Scientist: The target is NADH dehydrogenase [ubiquinone] 1 alpha subcomplex assembly factor 3, from bacteria: MKLHRQVGNLRHNLQSYDELGFVIDGQHYHGGVLLAQDLLLHPWGPTHAGLLDREDFQPLLAAIPEVVLLGTGRRQHLDVTLLRTLRDSGLTVEAMDSAAACRTYGILLAEDRQVAAALLPISA

The starting minibinder is: DLEEKLFKRFQKLMKEELGEIRFKNEDEKEKVEEASLRKAVKKMRRIERRERRRLRRRGRRERRRLRRIFTRLAVRVLQSFFNN

Structure prediction before any mutation:
Amino acid sequence: MKLHRQVGNLRHNLQSYDELGFVIDGQHYHGGVLLAQDLLLHPWGPTHAGLLDREDFQPLLAAIPEVVLLGTGRRQHLDVTLLRTLRDSGLTVEAMDSAAACRTYGILLAEDRQVAAALLPISA
Amino acid sequence: DLEEKLFKRFQKLMKEELGEIRFKNEDEKEKVEEASLRKAVKKMRRIERRERRRLRRRGRRERRRLRRIFTRLAVRVLQSFFNN
Repeated sequence: MKLHRQVGNLRHNLQSYDELGFVIDGQHYHGGVLLAQDLLLHPWGPTHAGLLDREDFQPLLAAIPEVVLLGTGRRQHLDVTLLRTLRDSGLTVEAMDSAAACRTYGILLAEDRQVAAALLPISA
Repeated sequence: DLEEKLFKRFQKLMKEELGEIRFKNEDEKEKVEEASLRKAVKKMRRIERRERRRLRRRGRRERRRLRRIFTRLAVRVLQSFFNN
């Protein structure tokens, strides 16, 4: 018997966050996550924002979001070279601390924006 | 240009919504901030809808471009608030 999974425009609700992870769609995820329309990846990303590279963002290229919210952990970590490389690939990425990214994601998702969130945990 | 004008308009909306907030403690600050941020972004969405209607005769590609501009500007304004 084949179970037919109904695939629609699924948007993942980020409900809360703490030092070590996130609650998404009622599930607790320990460590980094990548959220987009019809996409939830866990584990995602390195242990520190300074180790991020373009390959971490490859899963987003199949359906380019309006913006990628990059949560870099407790503090904002800006890697201008990486951000430019991602922009050249078609991804508009805004880096901020992970708490700000979570708050921004929830606000914009509620207003029907096609946003993705690439989130390192606050402990990162 | 239109993007710069919209950015200044969004900044003004954010200041108006948050500049009238009075905090008694940190717990109250978080609740009031969240509601005010959501209200500001909802007002930005109303502005976007009006601008997209003005572009209806210009085509689907231009309307999609405007949608991306609005989303990017909303992120920039929220990020500016969180960094202050």

Colleague: All structures and outcomes here are computed predictions about the interface, not measurements.

Scientist: The first round is E33D/E34L. Both glutamates, in the binder's second helix, form salt bridges with the target's R103. What happens?

Colleague: Predicted binding is weaker. D33 makes no lasting contact, and L34 rests against R103 without pairing with its charge. Losing both bridges probably hurts.

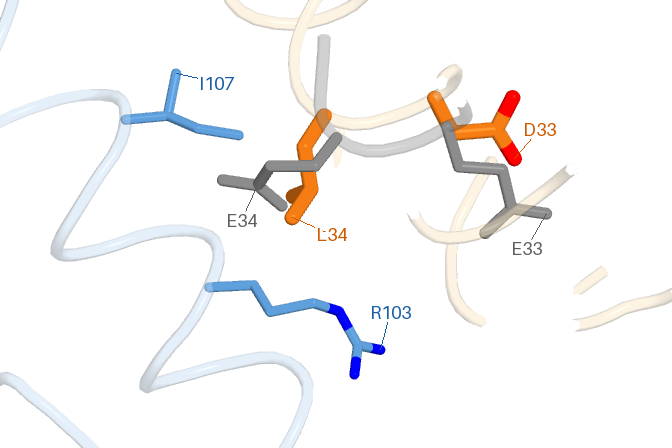
E33D/E34L beside the target's R103 and I107, with old side chains gray, new ones orange and target residues blue. These views use one predicted model apiece and draw its polar contacts as dashes; some don't hold up in repeat predictions, and the text doesn't count them.

Scientist: Back on the starting template, what about R38H/L78K? R38, in helix two, and L78, in helix three, both lie against the target's I107.

Colleague: That is predicted to bind far worse. H38 loses contact, while K78 keeps I107 and pairs with the target's E111, which the binder's K42 abandons. A charge may sit poorly against this nonpolar patch, though either replacement could be responsible.

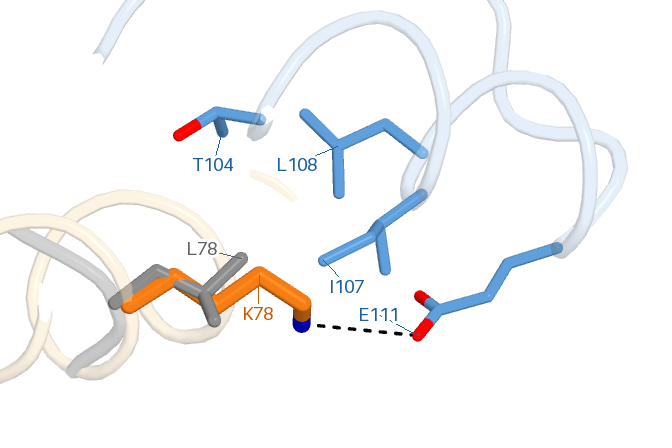
L78K with the target's T104, I107, L108 and E111.

Scientist: And R67L/L78I? Besides L78's contact with I107, the binder's R67 in helix three pairs with the target's E66 and hydrogen-bonds to its D112 backbone.

Colleague: It is expected to be a much weaker binder. I78 reaches the target's T104, I107 and L108, but L67 only grazes E66. Leucine can make neither of arginine's polar links, a likely part of the cost.

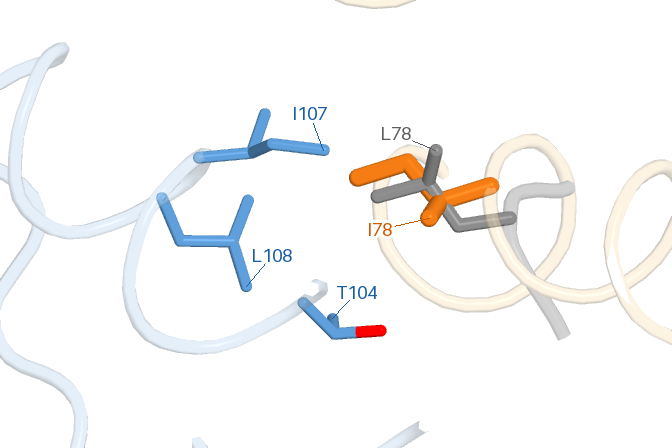
L78I among the target's T104, I107 and L108.

Scientist: Next is R38V/F82W. R38 touches the target's I107, and F82, near the end of helix three, covers its A100 and R103.

Colleague: Predicted binding weakens. V38 keeps I107, and W82 adds both I107 and a hydrogen bond to the target's T104. The binder's K42 loses its bridge to E111, however, and that may outweigh the gains.

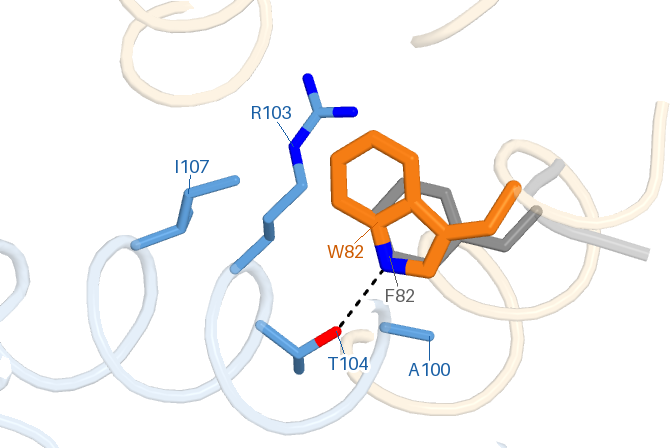
F82W with the target's A100, R103, T104 and I107.

Scientist: How does R38L/E48D fare? R38 starts on the target's I107, and E48, further along helix two, pairs with its R113.

Colleague: It is predicted to bind worse. D48 keeps its bridge, but L38 moves from I107 to the target's E111, and the K42 bridge disappears again. A nonpolar side chain could be a poor neighbor for that carboxylate.

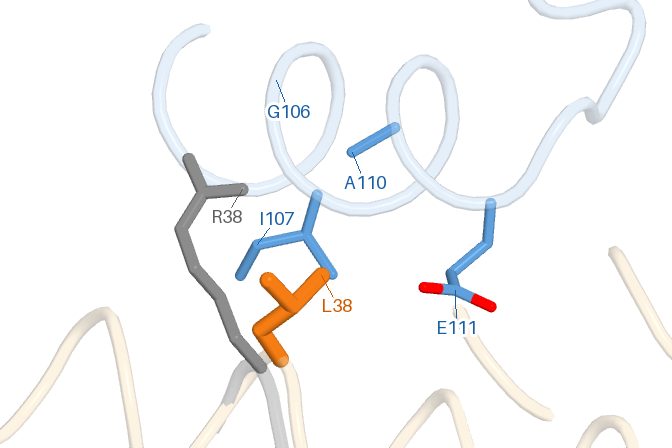
R38L near the target's G106, I107, A110 and E111.

Scientist: What about L18V/K42R? L18, in helix one, has no stable target contact, while K42 touches and pairs with the target's E111.

Colleague: Predicted binding is about the same, so the template stays. V18 remains out of contact and R42 keeps the bridge, suggesting that either positive side chain can serve.

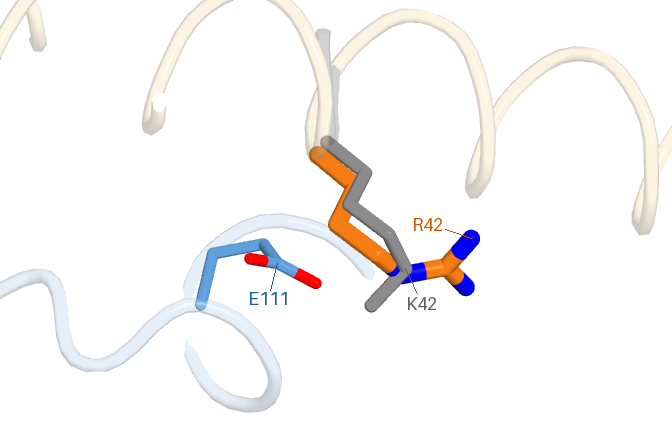
K42R beside the target's E111.

Scientist: Then T71K/F82E? T71, in helix three, hydrogen-bonds to the target's E66 and nestles against V67 and R113. F82 covers its A100 and R103.

Colleague: This is expected to be a far weaker binder, and no reliable bound arrangement emerges. Lysine might crowd the threonine's site, and glutamate gives up an aromatic surface, but both explanations are guesses.

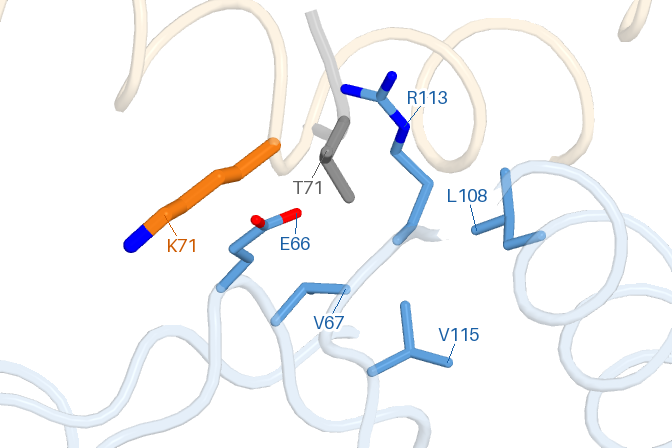
T71K, overlaid on the template's pose, with the target's E66, V67, L108, R113 and V115.

Scientist: Suppose K42R/L78I are combined, where K42 pairs with the target's E111 and L78 touches its I107?

Colleague: Predicted binding is weaker. R42 keeps the bridge, but I78 trades I107 for T104, and the binder's Q79 shifts its hydrogen bond from the target's A95 backbone to T104. Since K42R looked neutral earlier, I suspect isoleucine's branching near the backbone fits less well.

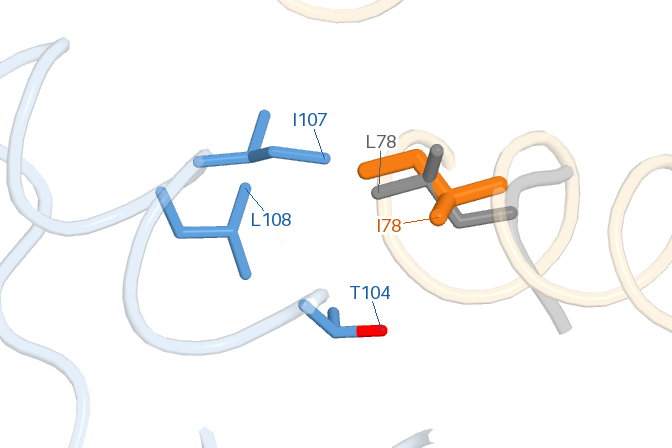
L78I alongside the target's T104, I107 and L108.

Scientist: And R38V/F82D, again changing the residues on the target's I107 and on its A100 and R103?

Colleague: It is predicted to bind much worse. D82 pairs with R103, but the binder's E33 stops doing so, V38 only brushes I107, and the binder's L37 leaves it. R38V fared less badly with F82W, which suggests that position 82 prefers a ring to a small acid.

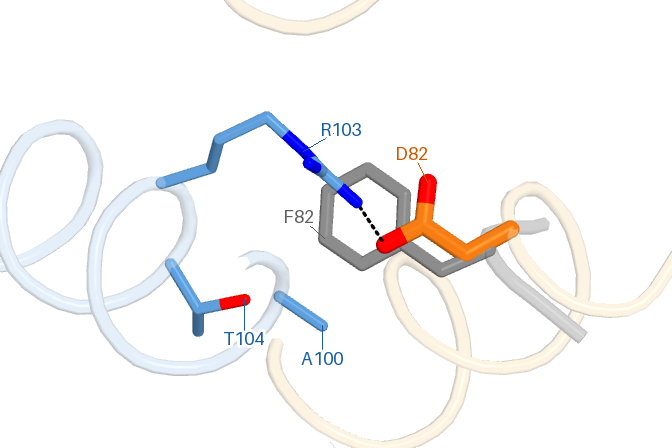
F82D with the target's A100, R103 and T104.

Scientist: What does E34D/R38K do? E34 pairs with the target's R103, and R38 lies on its I107.

Colleague: Predicted binding is stronger, and this becomes the template. D34 keeps the bridge and also nestles against R103 and I107, while K38 touches both I107 and A110 on the target. The binder's E30 gains a hydrogen bond to the target's Y17, and L78 adds T104. The smaller side chains may let the helix sit more snugly, though neither can be credited alone.

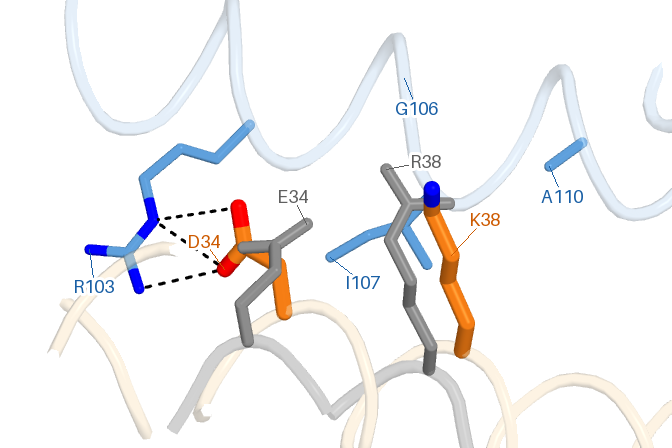
E34D/R38K with the target's R103, G106, I107 and A110.

Scientist: On that template, what about M44R/Q79L? M44, in helix two, makes no lasting target contact. Q79, in helix three, hydrogen-bonds to the target's A95 backbone and touches M96.

Colleague: It is expected to be a much weaker binder, with no dependable placement on the target. Leucine's side chain cannot make that hydrogen bond, though M44R could also disturb the binder's fold.

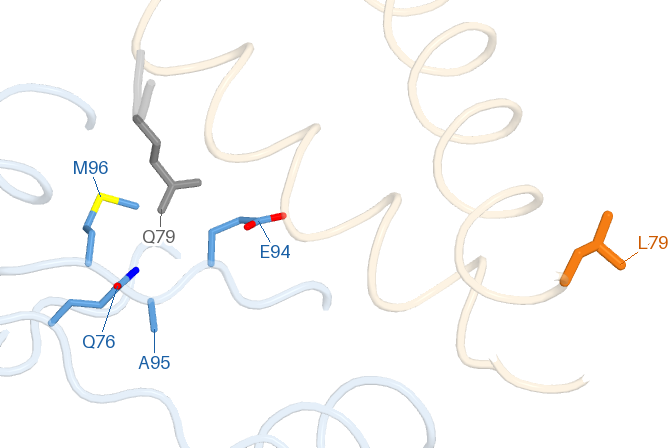
Q79L, superimposed on the template's pose, with the target's Q76, E94, A95 and M96.

Scientist: And E30P/Q79K? E30, in helix two, bonds to the target's Y17 and pairs with R103, while Q79 holds its A95 and M96.

Colleague: Predicted binding is far weaker. K79 keeps both contacts and adds a bridge to the target's E94, but P30 loses its partners and the binder's D34 loses its close packing. Proline removes the charge and may distort the helix, making it the likelier cause.

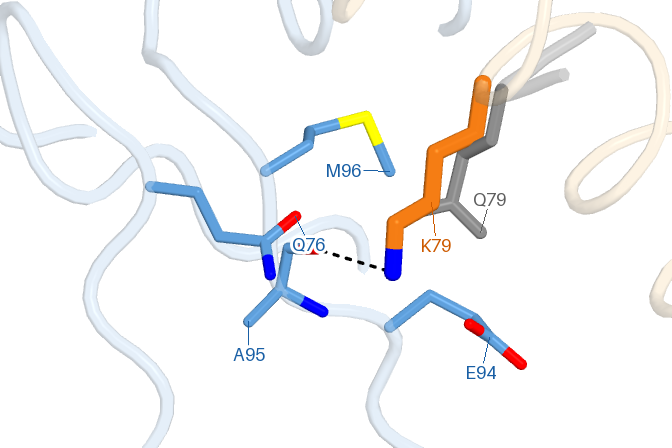
Q79K near the target's Q76, E94, A95 and M96.

Scientist: Next, D34E/K42R? D34 pairs with the target's R103 and touches I107. In this template, K42 touches its E111 without a salt bridge.

Colleague: That is predicted to bind worse. R42 forms the bridge, but the restored E34 holds no stable contact, and the binder's E30 lets go of Y17. The shorter side chain seems to fit position 34 better here.

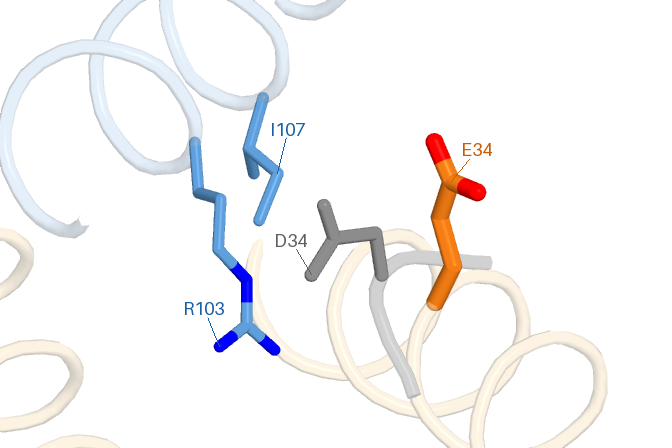
D34E beside the target's R103 and I107.

Scientist: How about the charge reversals R9E/E30K? R9, in helix one, has no regular target partner, and E30 engages the target's Y17 and R103.

Colleague: It is expected to be a weaker binder. E9 stays out of contact, and K30 touches R103 but loses the bridge and the Y17 bond. As with proline, losing the acid at 30 plausibly hurts.

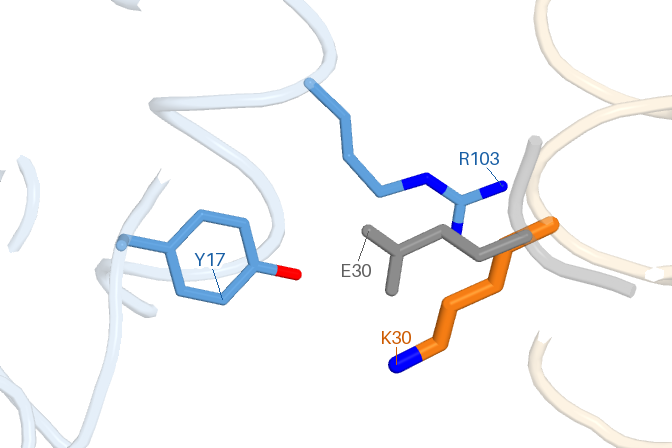
E30K with the target's Y17 and R103.

Scientist: And D34N/A74I? D34 holds the target's R103 and I107, while A74, in helix three, only skims its L108.

Colleague: Predicted binding is essentially unchanged, and neither is kept. N34 hydrogen-bonds to R103 instead of forming a bridge, and I74 settles on L108, which the binder's L78 leaves. Gains and losses may cancel, or a short polar residue may suffice at 34.

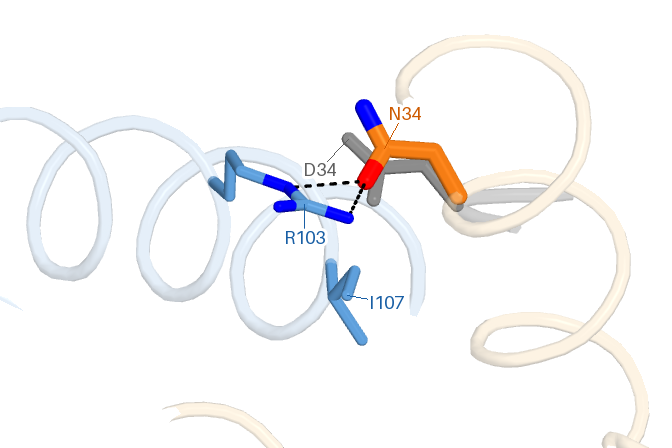
D34N near the target's R103 and I107.

Scientist: What about E20K/K42R? E20, in helix one, has no consistent target contact, and K42 just rests against the target's E111.

Colleague: It is predicted to bind better and becomes the template. R42 pairs with E111, and the binder's R45 gains a hydrogen bond to that residue's backbone. K20 stays out of contact. The firmer hold on E111 may help, but earlier combinations with K42R brought no predicted gain, so arginine alone cannot take the credit.

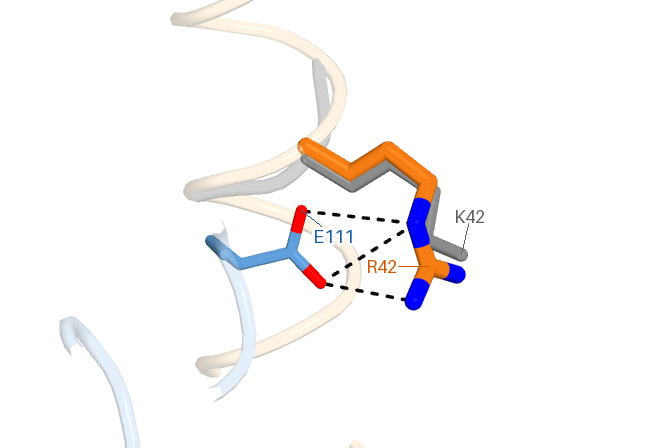
K42R against the target's E111.

Scientist: Which design is best overall?

Colleague: The one carrying E20K/E34D/R38K/K42R, which has a confidently modelled interface and is predicted to bind better than the start: DLEEKLFKRFQKLMKEELGKIRFKNEDEKEKVEDASLKKAVRKMRRIERRERRRLRRRGRRERRRLRRIFTRLAVRVLQSFFNN

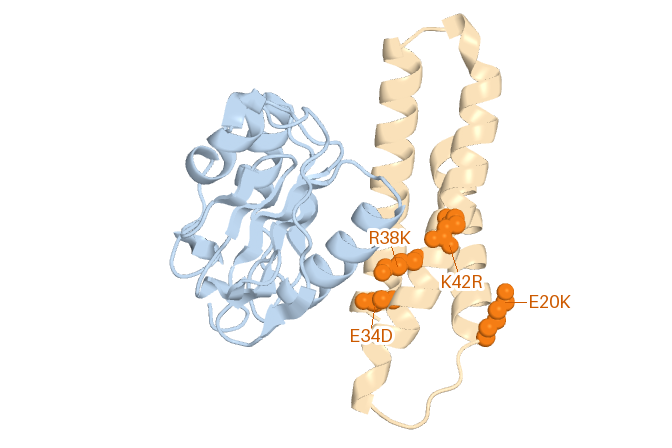
The whole final complex, with the target pale blue, the binder pale orange and side chains that differ from the start as orange spheres.

Scientist: So what does this target want from a binder?

Colleague: The predictions favor nonpolar contact flanked by matching charges. The binder's L37, V41 and L78 cover the target's I107, joined by K38, while V75 lies on its V67 and L69, and F82 on its A100 and R103. Acids at binder positions 30, 33 and 34 meet R103, with a short side chain preferred at 34. The binder's R42 and R45 pair with E111, E48 with R113, and R67 with E66. Its T71 and Q79 supply hydrogen bonds to E66 and the A95 backbone.

Although the evidence comes from paired replacements, the predictions argue against proline or lysine at 30, histidine, valine or leucine at 38, leucine at 67 or 79, lysine at 71, lysine or isoleucine at 78, and acids at 82. A new salt bridge is not enough when existing contacts are lost along the way.